The target is an LptE family protein from bacteria.

Target sequence: MLFLKKNNIWIIFLLPMFFSACGYKFTGGGSFPAGIRSVCVSTLENRTSETGAENIFTNDLIYEITRDNKAVLTAKDKADALLSGVIKSMSIETISRKSAHSSLSLERRVTVTVDLKLTDPDGRVIWSAKGVSAKEAYDVMPDKLATEQNRRNAISALSKRLAERLYARITDDF

Starting nanobody sequence: QVQLVESGGGLVQPGRSLRLSCAASGYTVSKSAMAWYRQAPGKQRELVASIFRPGVTMYADSVKGRFTISRDNGKNTVYLQMNSLKPEDTAVYYCNVGSKNYWGQGTQVTVSS

The two are predicted to dock like this:
């Protein structure tokens, strides 16, 4: 009763601590297999005639891993597993021809095929995917420079989509 | 139009250091991966070092612990610090933009006694 007339000591000091909890994470479906929390990525072996393809595809794999936060990228001697692979092929084919009145509307399709694996420090294969492919079409233009730019854009887009697909496969099984 | 200009190559004795620079125009070096490749006479061009967003680096096994890739976003420039140079490091060194596979004209590094 006498305590109510003071009404000065509301315990306000407890609430702020809970707002500083950064403790929720947004995880999409999946996780790295075998409880892996760290990975080392080695440059993909390039078996194609496209010099620089290894940098393109390795970079896009690295991007997927680092943006999704299911495992951290680290050095080989500190990693739970090594991610490695091979760019087996890159081929280009003509996929359409328009009527004679618009013969310059040719399309080409790039197809890339990759093998990928995770290995533990003892060299045992934890996970693998073989013959994973992606395709991207581009327009053939009258100007050769424009056609080359279309080809480079197609390979760049293909690489991003292939990296997304490979990453989804890596993280698909718990 | 993307232009990459490499510089800083030269003739040096084994055990010495060089720093290569790659100045970019028409492209922002912080927006994608950048890389250094090298090509020795009679060999295929090989990846030496890459730097990705958010600053993750990768190296060929032959240069790990000796070479360091870095970038200066203010100067739009990528560097390769090459320490403890060996005769087998002799090559033309090329800067590469990873996302679109653009190349510079290269700078010669020769390591010889």
């Amino acid at each position: 009763m006498l305590f109510l007339k003071k009404n000065n000591i509301w315990i306000i000091f407890l609430l702020p601590m809970f707002f500083s909890a950064c403790g929720y994470k947004f995880t999409g479906g999946g996780s790295f297999p075998a409880g892996i929390r760290s990975v080392c990525v080695s440059t993909l072996e390039n078996r194609t005639s496209e010099t620089g393809a290894e940098n393109i595809f390795t970079n896009d794999l690295i991007y997927e891993i680092t943006r999704d936060n299911k495992a951290v990228l680290t050095a080989k001697d500190k990693a739970d597993a090594l991610l490695s692979g091979v760019i087996k092929s890159m081929s280009i084919e003509t996929i359409s021809r328009k009527s004679a009145h618009s013969s310059l509307s040719l399309e080409r399709r790039v197809t890339v095929t990759v093998d990928l694996k995770l290995t533990d420090p003892d060299g045992r294969v934890i996970w693998s995917a073989k013959g994973v492919s992606a395709k991207e079409a581009y327009d053939v233009m009258p100007d050769k420079l424009a056609t080359e730019q279309n080809r480079r854009n197609a390979i760049s887009a293909l690489s991003k989509r292939l990296a997304e697909r490979l990453y989804a496969r890596i993280t698909d099984d718990f | 139009q993307v232009q990459l200009v490499e510089s800083g190559g030269g003739l040096v004795q084994p055990g010495r250091s060089l720093r290569l620079s790659c100045a970019a125009s028409g492209y922002t070096v912080s927006k994608s991966a950048m890389a250094w490749y090298r090509q020795a006479p009679g060999k295929q061009r090989e990846l030496v070092a890459s730097i990705f967003r958010p600053g993750v680096t990768m190296y060929a096994d032959s240069v790990k612990g000796r070479f360091t890739i870095s970038r200066d976003n203010g100067k739009n420039t990528v560097y390769l610090q090459m320490n403890s140079l060996k005769p087998e490091d002799t090559a033309v060194y090329y800067c590469n933009v990873g996302s679109k596979n653009y190349w510079g004209q290269g700078t010669q590094v020769t390591v010889s006694s």

Every structure and binding outcome described here is a computed prediction, and none has been measured.

The first trial looks at K100G, in the binder's CDR3, and the predicted call is enhanced binding. The lysine hydrogen-bonds to target N153 and rests against S156, while its backbone bonds to target R152. Glycine keeps only the backbone bond, and binder S99 also loses its bond to target S156. Over in CDR2, F52 gains target T58, and binder M58 trades target S42 for V41. Lost hydrogen bonds do not explain an improvement, but glycine may let the loop adopt a more comfortable backbone shape. The K100G variant becomes the working design.

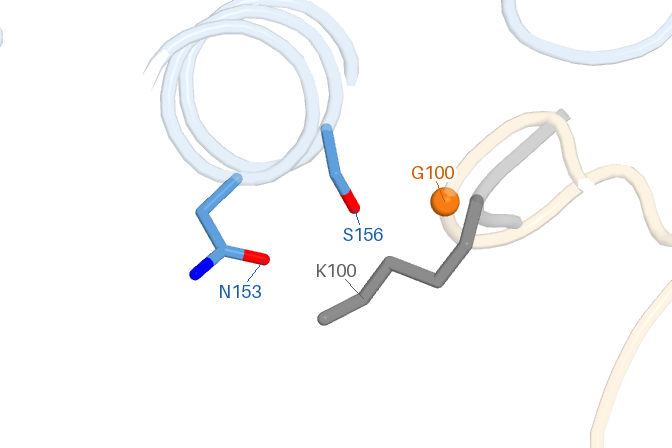
K100G beside target N153 and S156, with the old side chain in gray, the new residue in orange and target residues in blue. Here and below, any dashes link polar atoms that lie close in one sampled model; only those that persist from model to model count as bonds in the text.

Once A35S in CDR1 and V97P in CDR3 are introduced, the predicted interaction weakens sharply. Binder A35 only grazes target N55 and binder V97 has no steady target contact, yet the variant cannot be placed reliably on the target. Proline removes a backbone hydrogen-bond donor and could distort the base of CDR3, though the serine may share the blame. Neither mutation is kept.

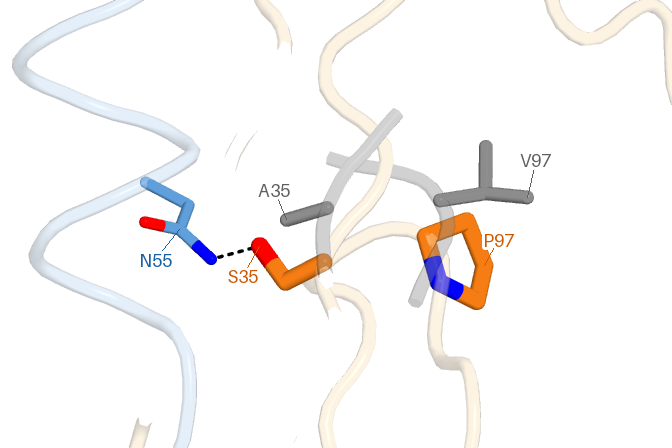
A35S and V97P, shown with target N55.

Swap in A33S in CDR1 and R53F in CDR2, and the nanobody ends up a much stronger predicted binder. Serine touches target N59, as alanine does. Phenylalanine keeps the arginine's contact with target Y63 and adds a hydrogen bond from its backbone to N59. An aromatic ring plausibly suits the tyrosine on this helix better than a flexible, charged side chain, although the trial cannot separate the two mutations. Elsewhere, target N55 gains a bond from binder Y37 and a contact from F52, while losing its bond to binder N96. Both mutations join the working design.

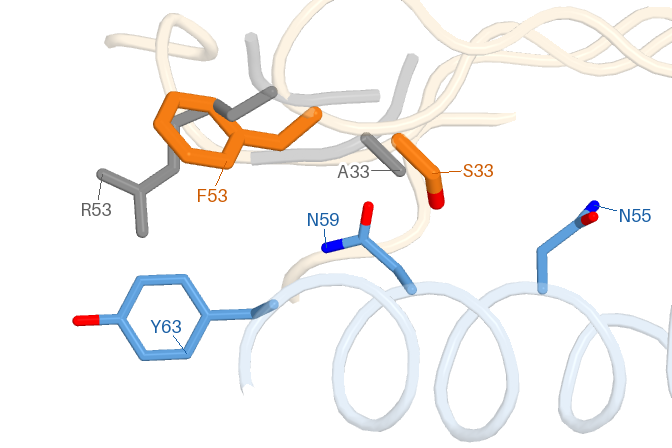
R53F and A33S, shown with target N55, N59 and Y63.

The next trial looks at S33P with F52L, and the prediction is improved binding. Where serine meets only target N59, the proline ring lies against N55, I56 and N59. Leucine gives up the phenylalanine's contact with target N55 but holds T58, N59 and I62. The bonds around target N55 rearrange again, with binder N96 returning as Y37 and S50 let go. One reading is that a compact, rigid proline and a smaller hydrophobic neighbor share the helix surface well. The pair is carried forward, so the working design now has P33, L52, F53 and G100.

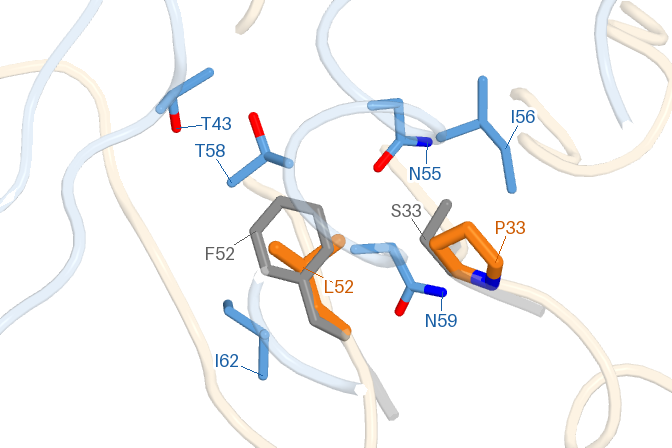
F52L and S33P, shown with target T43, N55, I56, T58, N59 and I62.

Once P33Q and G98V are introduced, the modelled interaction becomes far weaker. In the working design, P33 sits against the target helix and G98, in CDR3, just brushes target N55 and I56. Both replacements add bulk near the same patch, so crowding is a reasonable guess, but the variant yields no trustworthy complex in which to check it. The working design is unchanged.

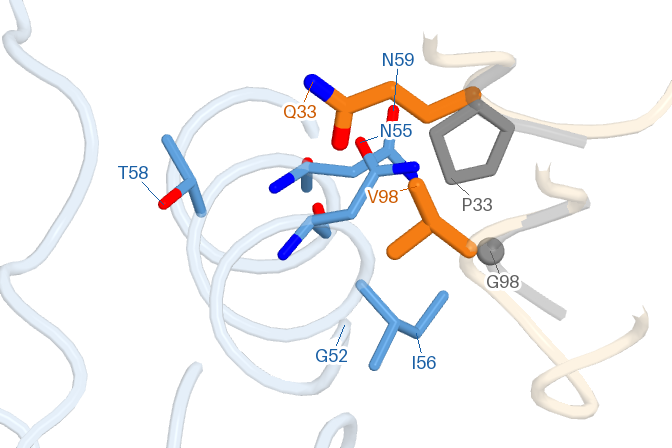
P33Q and G98V laid onto the earlier design's pose, with target G52, N55, I56, T58 and N59.

Swap in G100S, and the binder is predicted to end up much weaker. Serine preserves the backbone bond to target R152, and binder S99 even regains its bond to target S156. Farther away, however, binder P33 loses target N55 and I56, and binder L52 loses target T58. Even a small side chain here may alter CDR3 enough to change how the other loops meet the helix. Glycine stays.

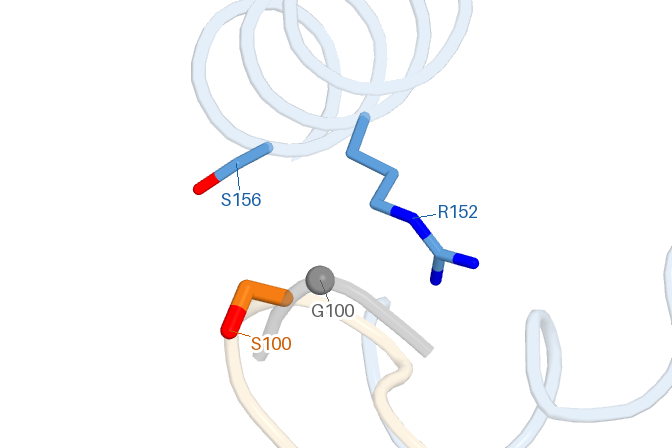
G100S, shown with target R152 and S156.

For G98H together with G100Q, the predicted call is greatly reduced binding. These CDR3 glycines offer a light touch on target N55 and I56, from position 98, and the backbone bond to target R152, from position 100. With both replaced, no dependable binding arrangement emerges. The loop probably needs their small size or backbone freedom, and both are retained.

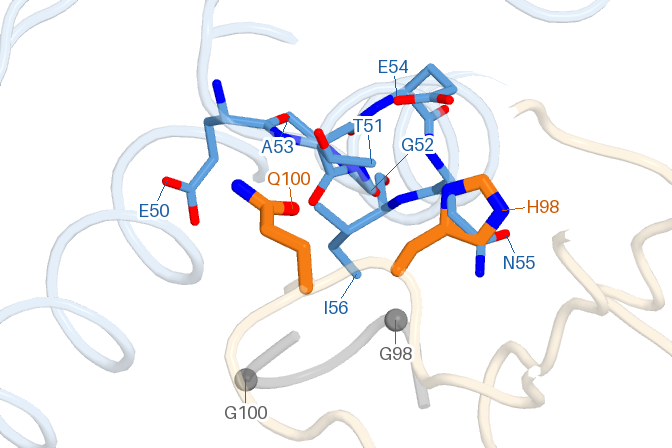
G100Q and G98H laid onto the earlier design's pose, with target E50, T51, G52, A53, E54, N55 and I56.

Once F53K is introduced, the computed interaction weakens severely. Phenylalanine lies against target Y63 and bonds through its backbone to N59, whereas the lysine variant has no reliable placement. This mutation comes alone, so the loss belongs to position 53. Lysine is long and positively charged like the original arginine, which supports the inference that this site prefers a flat, nonpolar ring. The working design keeps F53.

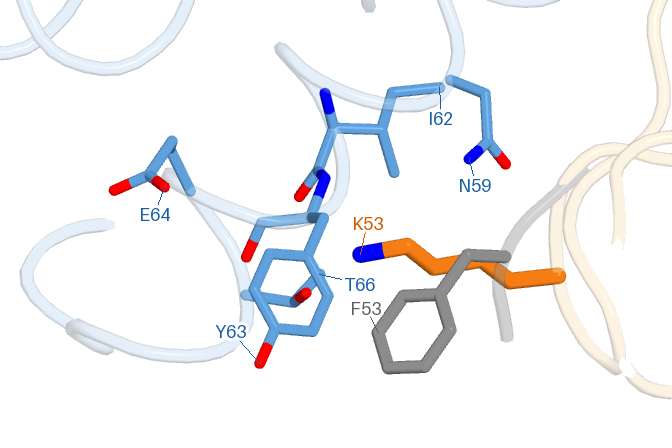
F53K laid onto the earlier design's pose, with target N59, I62, Y63, E64 and T66.

Swap in G100K, restoring the starting residue, and the result is a far weaker predicted binder. Lysine recovers its hydrogen bond to target N153 and its contact with S156, and the backbone still bonds to R152. Meanwhile binder P33 loses target N55 and I56, just as with G100S, and binder Y37 loses target G52. The repeated pattern suggests that local gains around position 100 come at the cost of fit along the helix. The mutation is dropped.

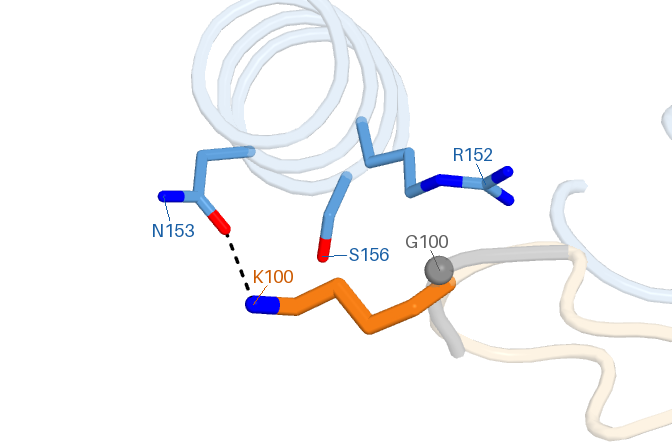
G100K, shown with target R152, N153 and S156.

The following trial looks at L52N with G98Q, and predicted binding falls steeply. Binder L52 covers target T58, N59 and I62, and asparagine, though similar in size, is a polar and presumably poorer partner for the isoleucine. Glutamine adds a long side chain where binder G98 skims target N55 and I56. The modelled complex is too uncertain to show which change matters more, and neither is adopted.

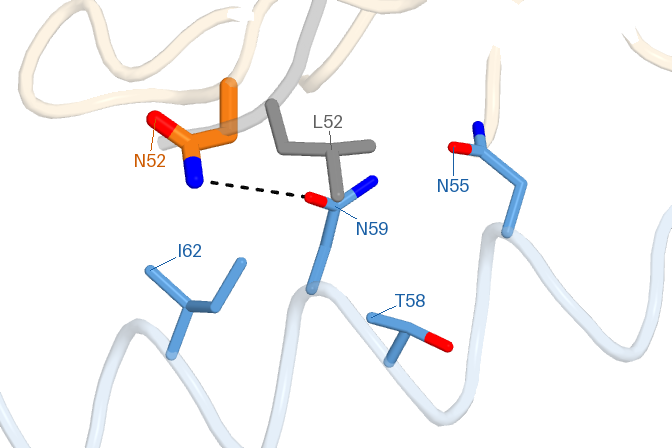
L52N, shown with target N55, T58, N59 and I62.

Once P33L and F53Q are introduced, the interaction is expected to be much weaker. The variant finds no convincing position on the target, so only the old contacts can guide us. Leucine is nonpolar but may be too large for the proline's place against target N55, I56 and N59, while glutamine offers no aromatic face to target Y63. Either could account for the loss, and the working design stands.

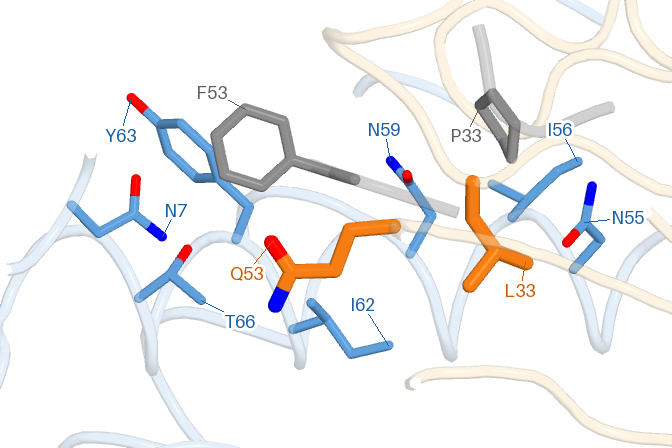
P33L and F53Q, shown with target N7, N55, I56, N59, I62, Y63 and T66.

Swap in L52F and V56A, both in CDR2, and predicted binding ends up far weaker. Phenylalanine keeps the leucine's partners and reaches target N55 again, but binder P33 loses target I56. Shortening binder V56 to alanine also removes its contact with target I62. The larger ring may nudge the proline aside, or the lost hydrophobic cover on I62 may be the greater cost. Both mutations are set aside.

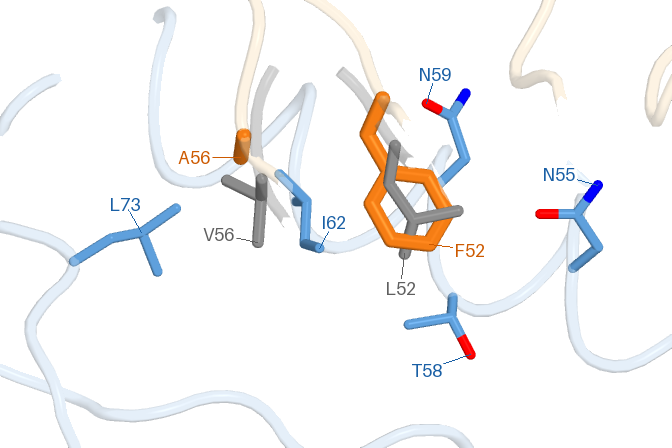
L52F and V56A, shown with target N55, T58, N59, I62 and L73.

For L52S paired with G98K, the predicted call is a large reduction in binding. Serine is probably too short and polar to replace leucine across target T58, N59 and I62, and lysine brings bulk and charge close to target N55 and I56. As in the other trials that replace binder G98, the complex cannot be modelled with confidence. That casts suspicion on position 98, although each of those trials includes a second mutation. L52 and G98 remain.

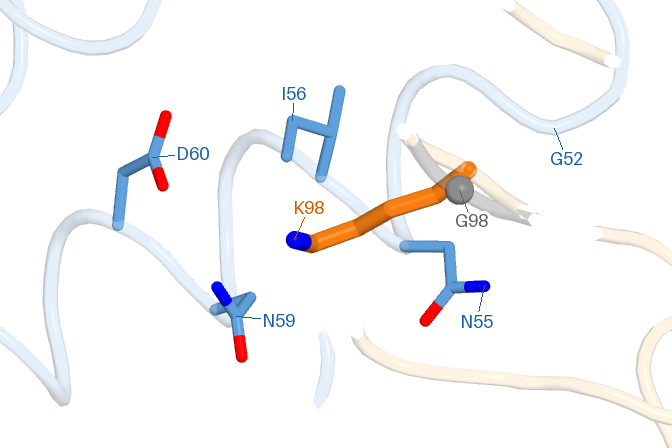
G98K laid onto the earlier design's pose, with target G52, N55, I56, N59 and D60.

Once Y102T is introduced in CDR3, the predicted interaction weakens greatly. Tyrosine hydrogen-bonds to target Q149 and lies along R152, whereas threonine loses the bond and scarcely reaches the arginine. Binder L47 and M58 also lose target T43 and V41, respectively. Both side chains carry a hydroxyl, so the tyrosine's advantage likely lies in its reach and its broad ring. It stays in the working design.

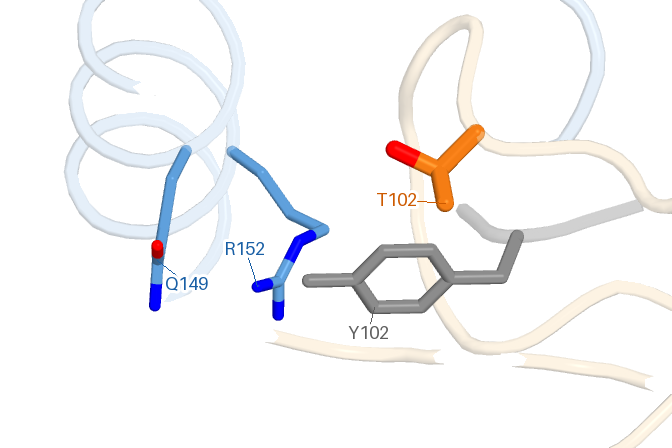
Y102T, shown with target Q149 and R152.

Swap in P33V and F53H, and the nanobody comes out a much weaker binder in the prediction. It also shifts on the target. Valine touches target N55 and N59 and makes a backbone bond to N59, but misses I56. Histidine leaves the phenylalanine's partners, target N59 and Y63, for I62, L73 and T74, while binder L52 loses target N59 and picks up S42. The new contacts apparently do not make up for the old seating on the helix. Neither mutation can be blamed alone, and neither is kept.

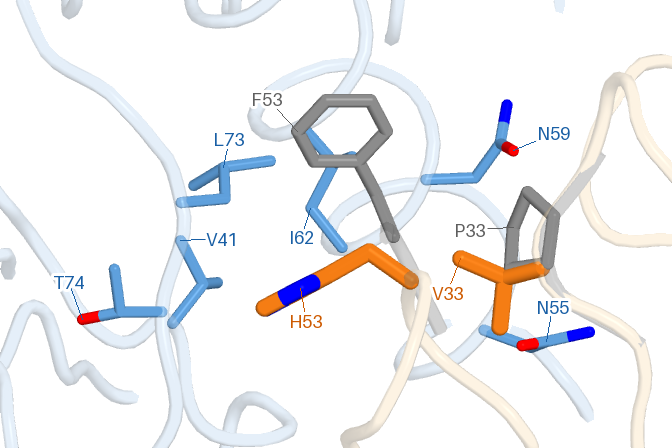
F53H and P33V, with the old binder laid onto the new pose beside target V41, N55, N59, I62, L73 and T74.

Another trial looks at L52T with F53S, and the prediction is sharply reduced binding. Together, binder L52 and F53 cover target T58, N59, I62 and Y63. Small hydroxyl-bearing residues would remove much of that nonpolar surface, which may be why no credible complex is found. The working design keeps its leucine and phenylalanine.

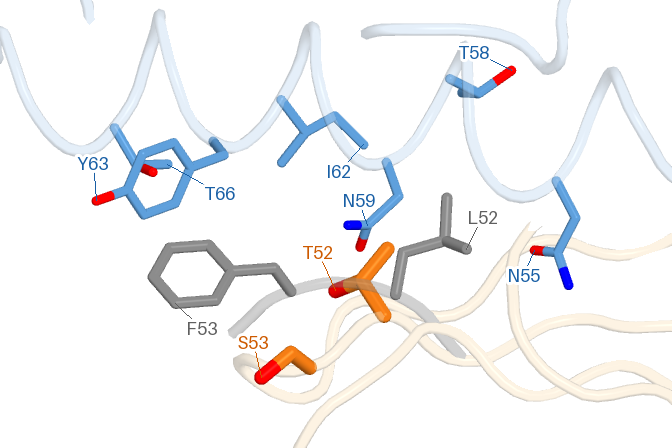
L52T and F53S laid onto the earlier design's pose, with target N55, T58, N59, I62, Y63 and T66.

Once N101T is introduced in CDR3, the modelled interaction weakens markedly. Asparagine hydrogen-bonds to target E50 and the backbone of T51, touches G52, and bonds through its own backbone to target R152. Threonine merely rests against R152. The binder shifts, with its P33 losing target N55 and I56 and its N96 losing the bond to N55. The asparagine amide seems to anchor CDR3 to the target loop in a way that the shorter, branched threonine cannot. The mutation is not carried forward.

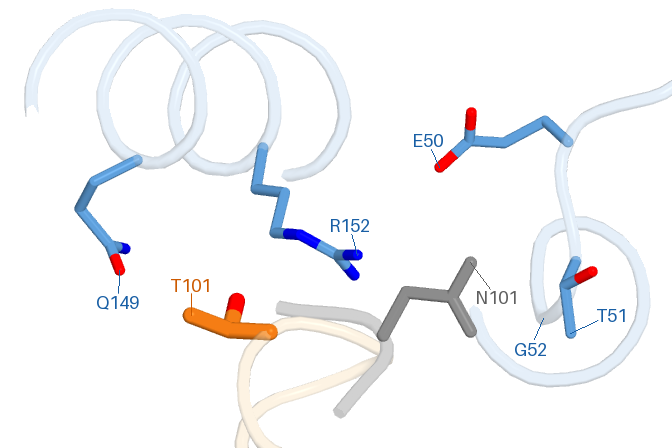
N101T, shown with target E50, T51, G52, Q149 and R152.

The best design overall is the working design reached in the fourth trial, which differs from the start by A33P, F52L, R53F and K100G. It is predicted to bind far better than the starting nanobody, and its interface is modelled with confidence.

Final sequence: QVQLVESGGGLVQPGRSLRLSCAASGYTVSKSPMAWYRQAPGKQRELVASILFPGVTMYADSVKGRFTISRDNGKNTVYLQMNSLKPEDTAVYYCNVGSGNYWGQGTQVTVSS

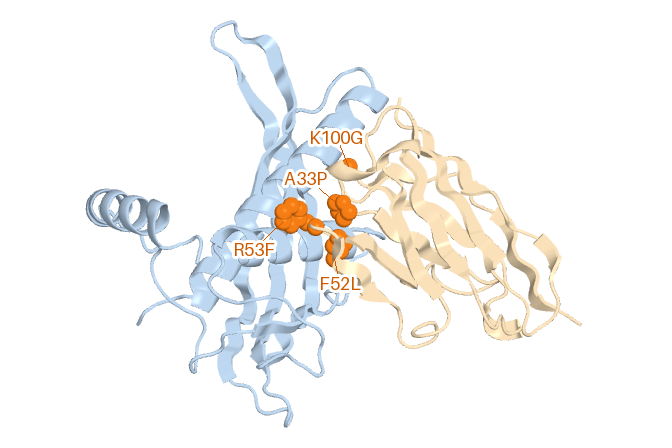
The whole final complex, with the target in pale blue, the binder in pale orange and the side chains that differ from the start as orange spheres.

Against this target, the predictions favor close, largely nonpolar cover of the helix running through N55 to Y63. On the binder, that means a compact proline at 33, leucine at 52, phenylalanine at 53 and valine at 56. Of these, only F53 is tested alone, so the other preferences rest on paired mutations. Around this core, binder N96 bonds to target N55, binder L47 meets target T43, and binder M58 spans target V41, T43 and T58. The framework residues Y37, R45 and W103 lie along the target stretch from T51 to E54.

In CDR3, the predictions favor glycine at 100, with its backbone bonded to target R152, asparagine at 101 to bond with target E50 and T51, and tyrosine at 102 to reach target Q149 and R152. Glycine at 98 also appears preferable, on less direct evidence. They disfavor polar or charged replacements at binder positions 52 and 53, added bulk at 33 and 98, side chains at 100, and shortening 101 or 102 to threonine. An extra hydrogen bond is no guarantee of stronger predicted binding here, especially when the binder gives up contact with the target helix in return.